# Minibinder variants against a thioredoxin domain-containing protein

A phenylalanine in a surface loop marks this site on the target, a thioredoxin domain-containing protein. The binding labels below rest on how interfaces score in predicted structures, so structures and outcomes alike are computed, not measured.

Target sequence, possibly a single domain: MIELLFFTGKTCGVCKALKPKLLEAVQGNFPKVNIRVVDVEEEVEFTGQSMVFTLPVVIIKVDGREMARFARSFAVYEVLDKLKRLGGK

Starting minibinder, 71 residues: MSRLMLNHLIFLVGLSVDAKKKRRIERKVRRAFRKGKSTKELLDRLYRLAKKAMTDEQFEEFKRLVEKVLA

Folding the sequences together gives this model.
């Protein structure tokens, strides 16, 4: 099971611009990947436990194990390429 | 106070203040951390610096988030 965690916040303009592009691309290319949007102000403990100290962040987990992390500056293409290599469907 | 906890608190500052103010607050608090100041001293310093840099509404929300991190 592949899960994509997208960490975002209320005051993160880059996150707001990235979110629709990322979600549409992931859902369209990998419909079986579970997407979880994490608001860092609402889930502050989980954010800290995930060692997320900047925004935006994408974490890809396979069977609960972190396999990739993208932070700050990355393209949607890089996330999609990683999902393909991990066997995303 | 652990380094991971300090990192988390500095991240929370950045949710309310611009990058310049965040870096200024970060430098001062990290300096105190390196000097071995107690958790109480670090939190007191952090709250004073944050209160000066934030609106009252921002500061109350910041305190709420810090309490969750410390719980």
């Amino acid at each position: 099971m592949i899960e994509l965690l997208f960490f975002t916040g209320k005051t993160c303009g880059v996150c707001k611009a990235l979110k629709p592009k990322l979600l549409e691309a992931v859902q369209g290319n990998f419909p079986k990947v579970n997407i979880r949007v994490v608001d860092v102000e609402e889930e502050v403990e989980f954010t800290g436990q995930s060692m997320v100290f900047t925004l935006p962040v994408v974490i890809i987990k396979v069977d609960g194990r972190e396999m990739a992390r993208f932070a700050r500056s990355f393209a949607v293409y890089e996330v999609l390429d990683k999902l393909k290599r991990l066997g995303g469907k | 106070m652990s380094r991971l906890m300090l990192n988390h608190l500095i991240f929370l500052v950045g949710l309310s203040v611009d990058a310049k103010k965040k870096r200024r607050i970060e430098r001062k608090v990290r300096r105190a951390f390196r000097k071995g100041k107690s958790t109480k001293e670090l939190l007191d310093r952090l709250y004073r610096l944050a209160k000066k840099a934030m609106t009252d509404e921002q500061f109350e929300e910041f305190k709420r988030l810090v309490e969750k991190v410390l719980a």

That phenylalanine is target F53, and binder helix 1 lies against it, while helix 4 faces target E41 and V44. Each candidate makes one mutation in the binder and is compared with the running best, initially the starting design.

## E61R

Binder E61, in helix 4, sits near the like charge of target E41. What does arginine do here?

Result: The mutation is expected to enhance affinity and is carried forward. R61 forms a salt bridge with E41, so the gain probably comes from turning repulsion into attraction.

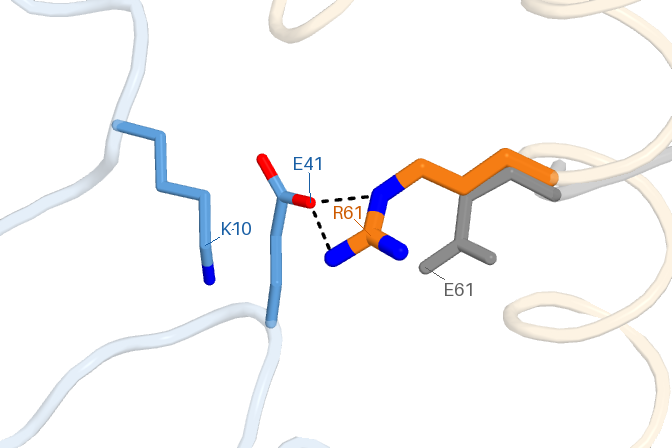
E61R beside target K10 and E41, with the old side chain gray, the new one orange and target residues blue. Dashes in these pictures mark polar contacts in a single prediction; a bond that most other predictions lack is treated as absent in the text.

## V69T

Binder V69, in helix 4, only grazes target V44. How does threonine, similar in shape but polar, compare?

Result: It ranks worse, so valine stays. T69 makes the same marginal contact, which leaves the drop unexplained.

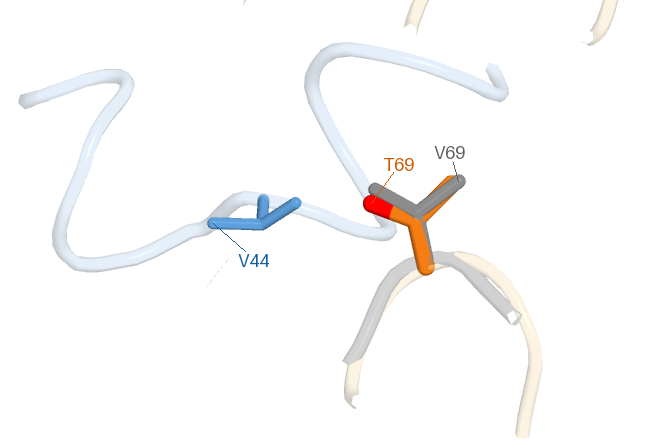
V69T with target V44.

## L4P

In the running best, L4 lies near the start of helix 1, against target M51 and F53. What follows from a proline?

Result: This candidate ranks far better and becomes the running best. P4 touches M51 but not F53, and binder K68 gains a contact with target V44. Proline is often tolerated in a helix's first turn, and its compact ring may let the binder settle more favorably.

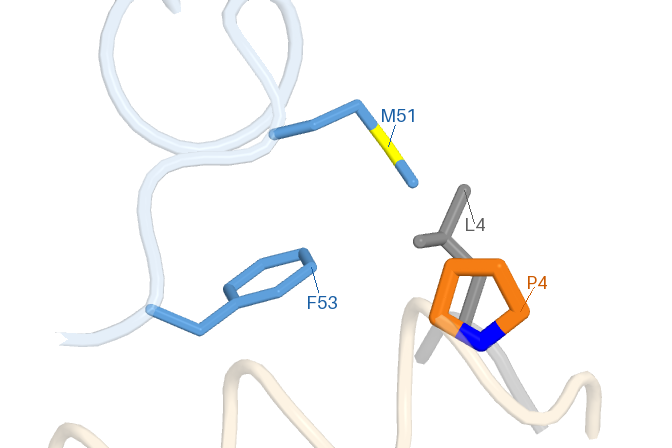
L4P with target M51 and F53.

## S16P

Binder S16 lies in a loop and has no lasting contact with the target. Does proline make a difference?

Result: It is predicted to be helpful and joins E61R and L4P in the running best. P16 has no lasting contact either, while binder R61 now lies near the like charge of target K10. These contacts do not explain the gain, though proline may stiffen the loop.

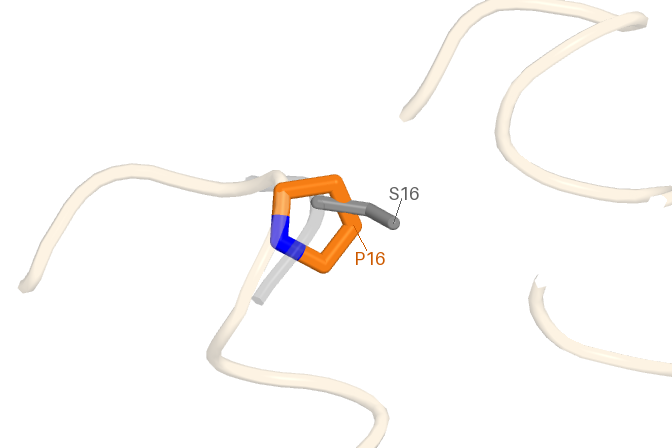
S16P, with no target residue close enough to draw.

## H8M

Binder H8, in helix 1, nestles against target V44, G48 and F53. How does methionine fare?

Result: It is expected to reduce affinity sharply, and H8 stays. The candidate cannot be placed reliably on the target. A flexible chain may be a poor substitute for a flat, polar ring beside G48 and F53.

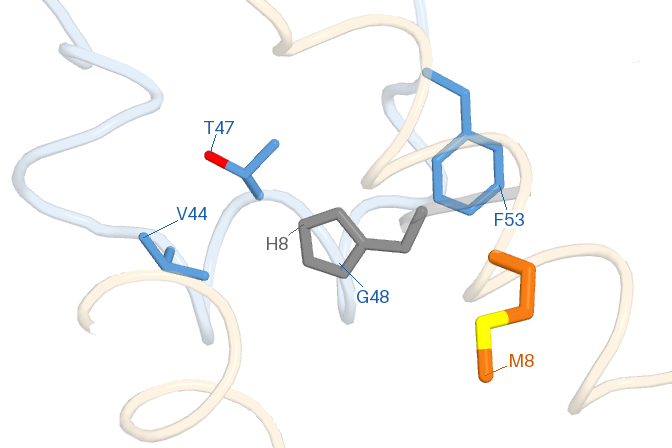
H8M laid onto the earlier design's pose, with target V44, T47, G48 and F53.

## R61F

Binder R61 pairs with target E41 but also lies near positively charged target K10. What happens with uncharged phenylalanine?

Result: The candidate ranks far worse and is set aside. Its binding position is uncertain, but losing the salt bridge probably outweighs any relief from repulsion by K10.

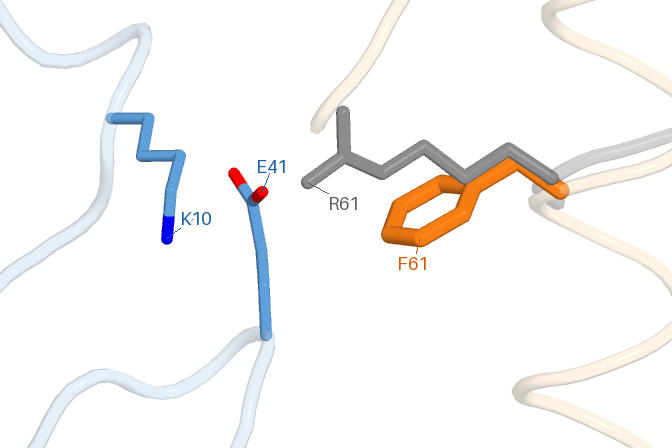
R61F with target K10 and E41.

## L65R

Binder L65, in helix 4, rests against target E41. What does a positively charged arginine do beside this glutamate?

Result: It is predicted to be very harmful, so leucine remains. No dependable arrangement of the complex emerges. The position may need compact, nonpolar packing more than an opposite charge.

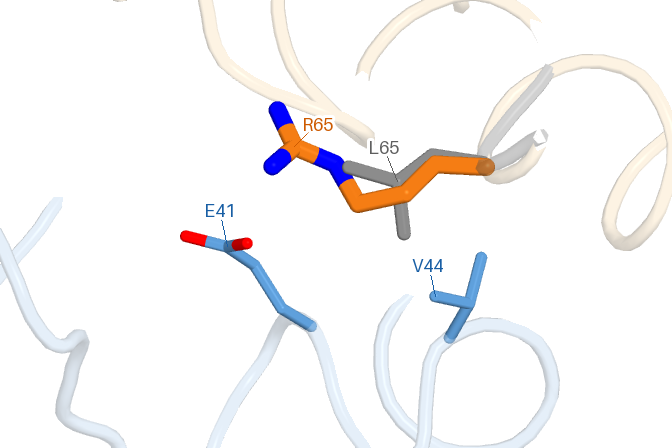
L65R laid onto the earlier design's pose, with target E41 and V44.

## L65F

Phenylalanine keeps the nonpolar character of binder L65 next to target E41 and adds bulk. How does it rank?

Result: Far worse, and the running best stands. The prediction does not settle on a pose. Hydrophobicity alone seems insufficient, perhaps because a rigid ring cannot fit where leucine does.

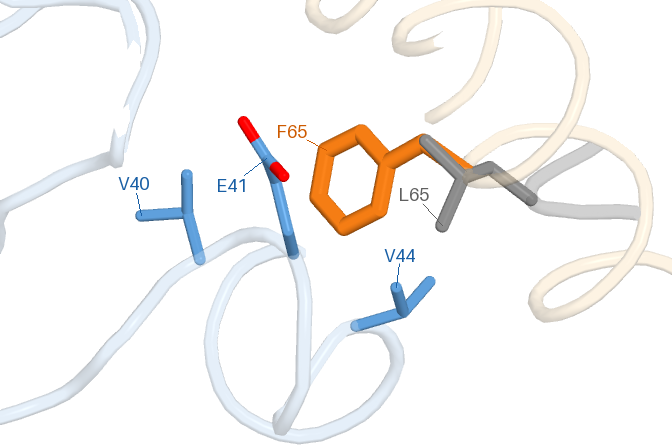
L65F with target V40, E41 and V44.

## K68M

Binder K68, in helix 4, leans on target V44. What changes with methionine, also long but uncharged?

Result: A large reduction in affinity is expected, and lysine is kept. The binder shifts, M68 has no consistent target contact, and binder R61 is no longer near target K10. Lysine may help set the orientation of helix 4, though the contacts show no role for its charge.

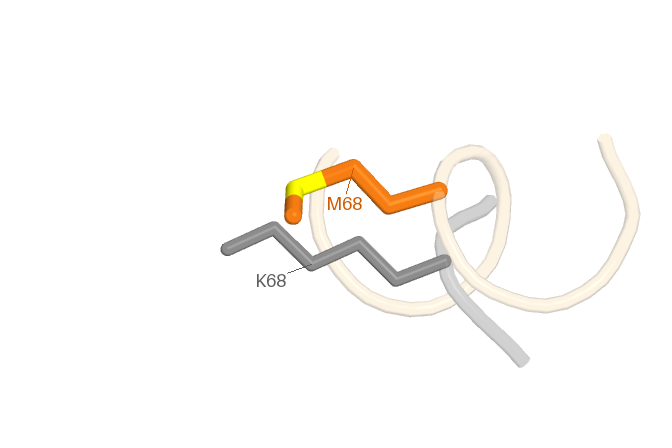
K68M, with the old binder laid onto the new pose and no target residue close enough to draw.

## L65N

Asparagine is polar and somewhat smaller than binder L65, which touches target E41. What does this exchange bring?

Result: It ranks far worse and is dropped. With the binder's placement in doubt, new contacts cannot be assigned. Together, the charged, aromatic and polar replacements suggest that both leucine's shape and its nonpolar surface matter.

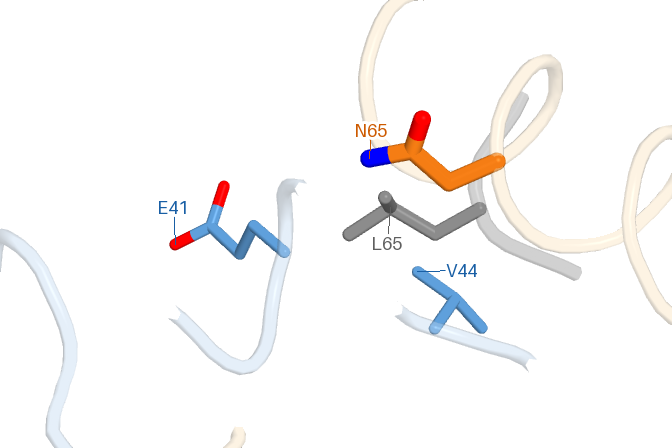
L65N laid onto the earlier design's pose, with target E41 and V44.

## R61E

Binder R61 bridges to target E41 and neighbors target K10. With both prolines present, what does a return to glutamate do?

Result: The reversal is predicted to be very harmful, so arginine stays. E61 again sits near the like charge of E41, which suggests that E41, more than K10, sets the preferred charge here.

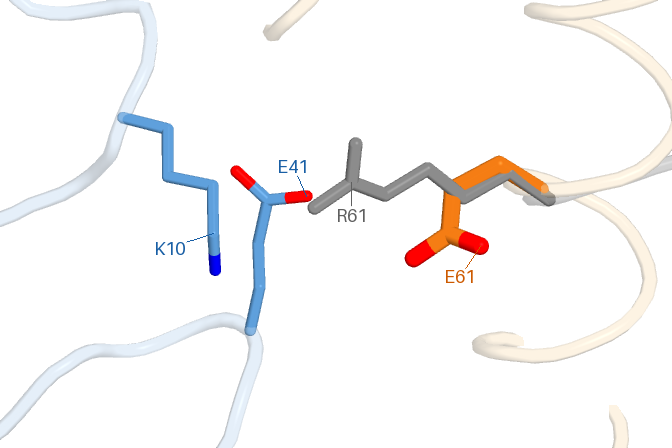
R61E with target K10 and E41.

## N7F

Binder N7, in helix 1, lies against target F53. What comes of placing a phenylalanine beside that ring?

Result: The candidate ranks far worse, and N7 is retained. No trustworthy pose is found. Aromatic rings often pack well together, but this spot may lack room for another.

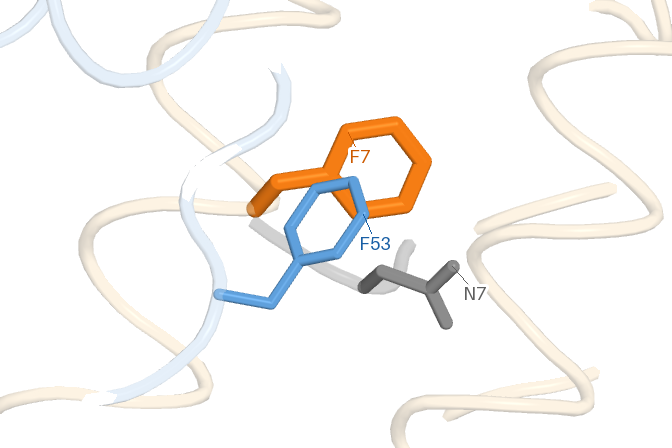
N7F with target F53.

## L15N

Binder L15, in helix 1, makes a backbone hydrogen bond to target T11 and touches target E41. How does asparagine compare?

Result: It is expected to reduce affinity greatly and is not kept. The modelled complex is uncertain. Although a backbone bond needs no particular side chain, leucine's packing may hold the backbone in position.

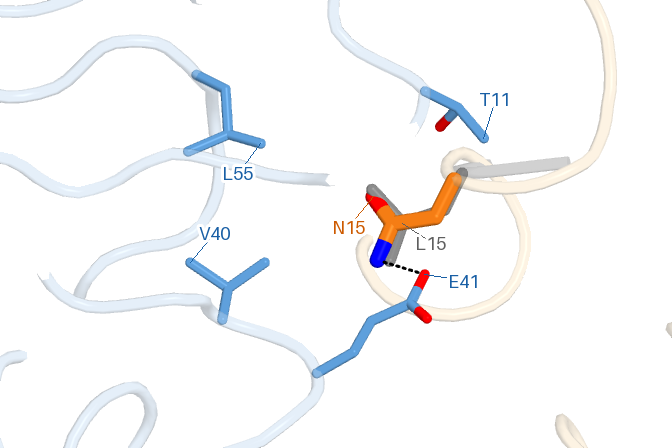
L15N with target T11, V40, E41 and L55.

## F11A

Binder F11, in helix 1, sits among target V40, F53, T54 and L55. What is the effect of alanine?

Result: The mutation is predicted to be very harmful, and F11 stays. The binder no longer has a well-defined position, probably because a methyl group cannot cover this largely nonpolar patch.

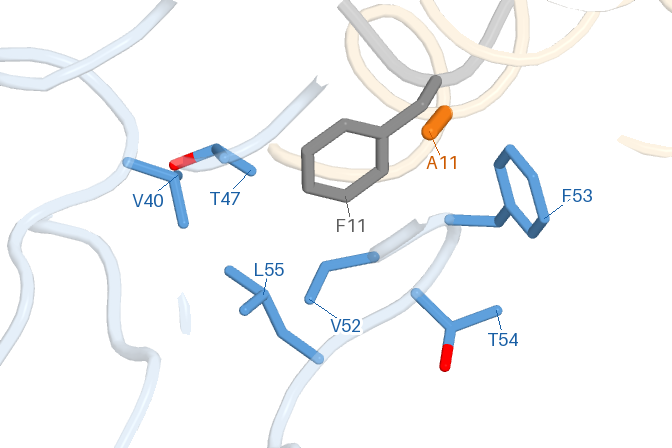
F11A with target V40, T47, V52, F53, T54 and L55.

## L15T

Binder L15 meets target E41 and bonds through the backbone to target T11. What about threonine, which is shorter and carries a hydroxyl?

Result: It ranks far worse, leaving the running best unchanged. Its pose is unreliable. Like asparagine, threonine may offer too little nonpolar surface at this end of the helix.

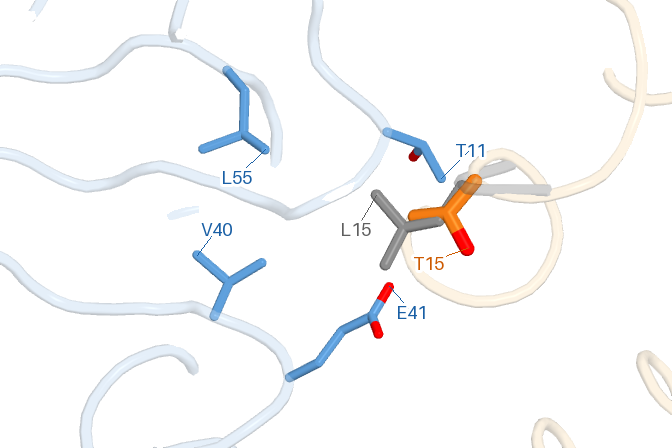
L15T with target T11, V40, E41 and L55.

## F11Q

The ring of binder F11 contacts target V40, F53, T54 and L55. How does glutamine, with more reach than alanine, perform?

Result: Affinity is expected to fall steeply, so phenylalanine remains. Again the binder cannot be placed with confidence. Reach alone apparently does not replace a broad hydrophobic ring.

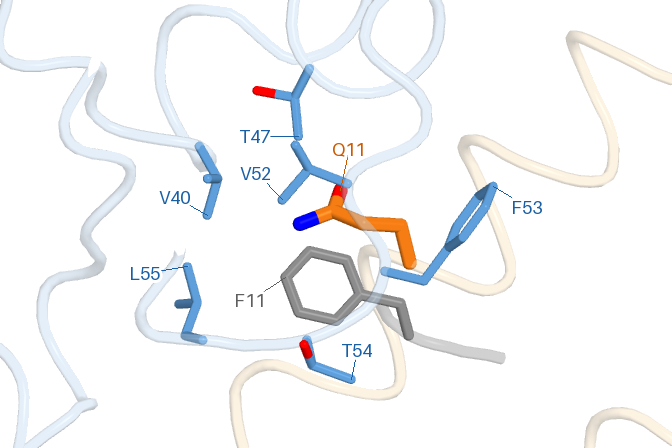
F11Q with target V40, T47, V52, F53, T54 and L55.

## R61V

Binder R61 forms its salt bridge with target E41, close to target K10. What does a short, neutral valine do?

Result: This candidate ranks far worse and is not adopted. V61 only brushes E41. Binder L15 gains contact with target V40 and binder L65 with target V44, while binder K68 loses V44. The new packing seemingly cannot make up for the salt bridge.

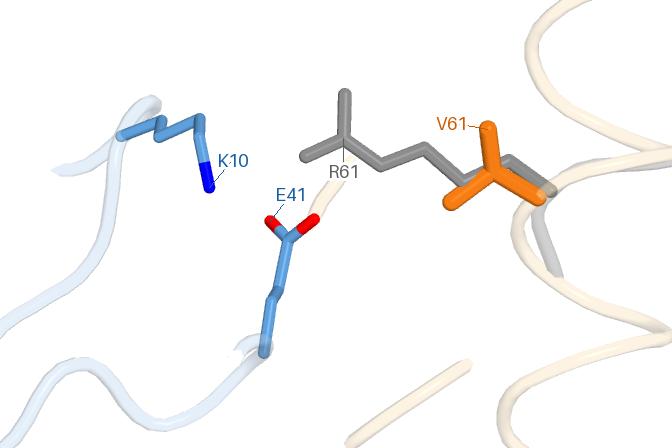
R61V with target K10 and E41.

## H8I

Binder H8 fits against target V44, G48 and F53. How does branched, nonpolar isoleucine suit these neighbors?

Result: It is predicted to be very harmful, and histidine is kept. No clear binding mode appears. As with methionine, hydrophobicity seems not to replace histidine's flat shape or polarity.

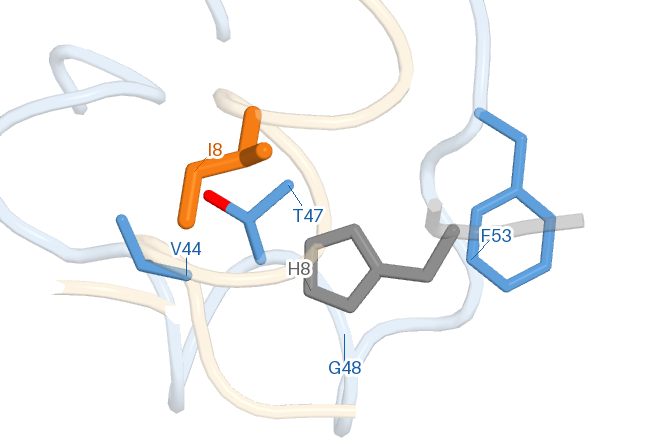
H8I laid onto the earlier design's pose, with target V44, T47, G48 and F53.

## E61R/L4P/S16P

The best design overall carries E61R/L4P/S16P. It ranks far better than the start, and its interface is predicted with confidence.

Final sequence: MSRPMLNHLIFLVGLPVDAKKKRRIERKVRRAFRKGKSTKELLDRLYRLAKKAMTDEQFERFKRLVEKVLA

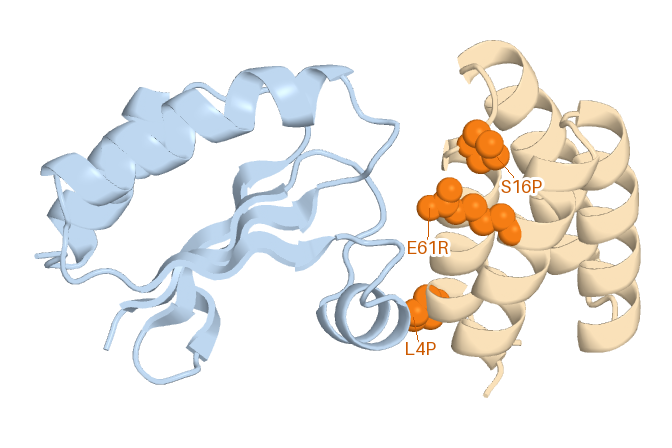
The final complex, with the target pale blue, the binder pale orange and the E61R/L4P/S16P side chains as orange spheres.

## What this target wants from a binder

On binder helix 1, the predictions favor a large hydrophobic ring at F11, set against target V40, F53, T54 and L55. Beside target F53 they favor the small amide of binder N7 and the flat, polar ring of H8. Binder L15 adds nonpolar packing and a backbone hydrogen bond to target T11. Proline is preferred at positions 4 and 16, near either end of this helix.

On helix 4, the predictions favor arginine at 61 to pair with target E41, leucine at 65 against the same residue, and lysine at 68 against target V44.

The predictions argue against an acidic or nonpolar residue at 61, smaller or polar residues at 11 and 15, and threonine at 69. They also discourage assuming that a matching type of side chain is enough: arginine at 65 and more hydrophobic residues at 7, 8 and 68 all rank far worse, which suggests that shape and placement matter as much as chemistry.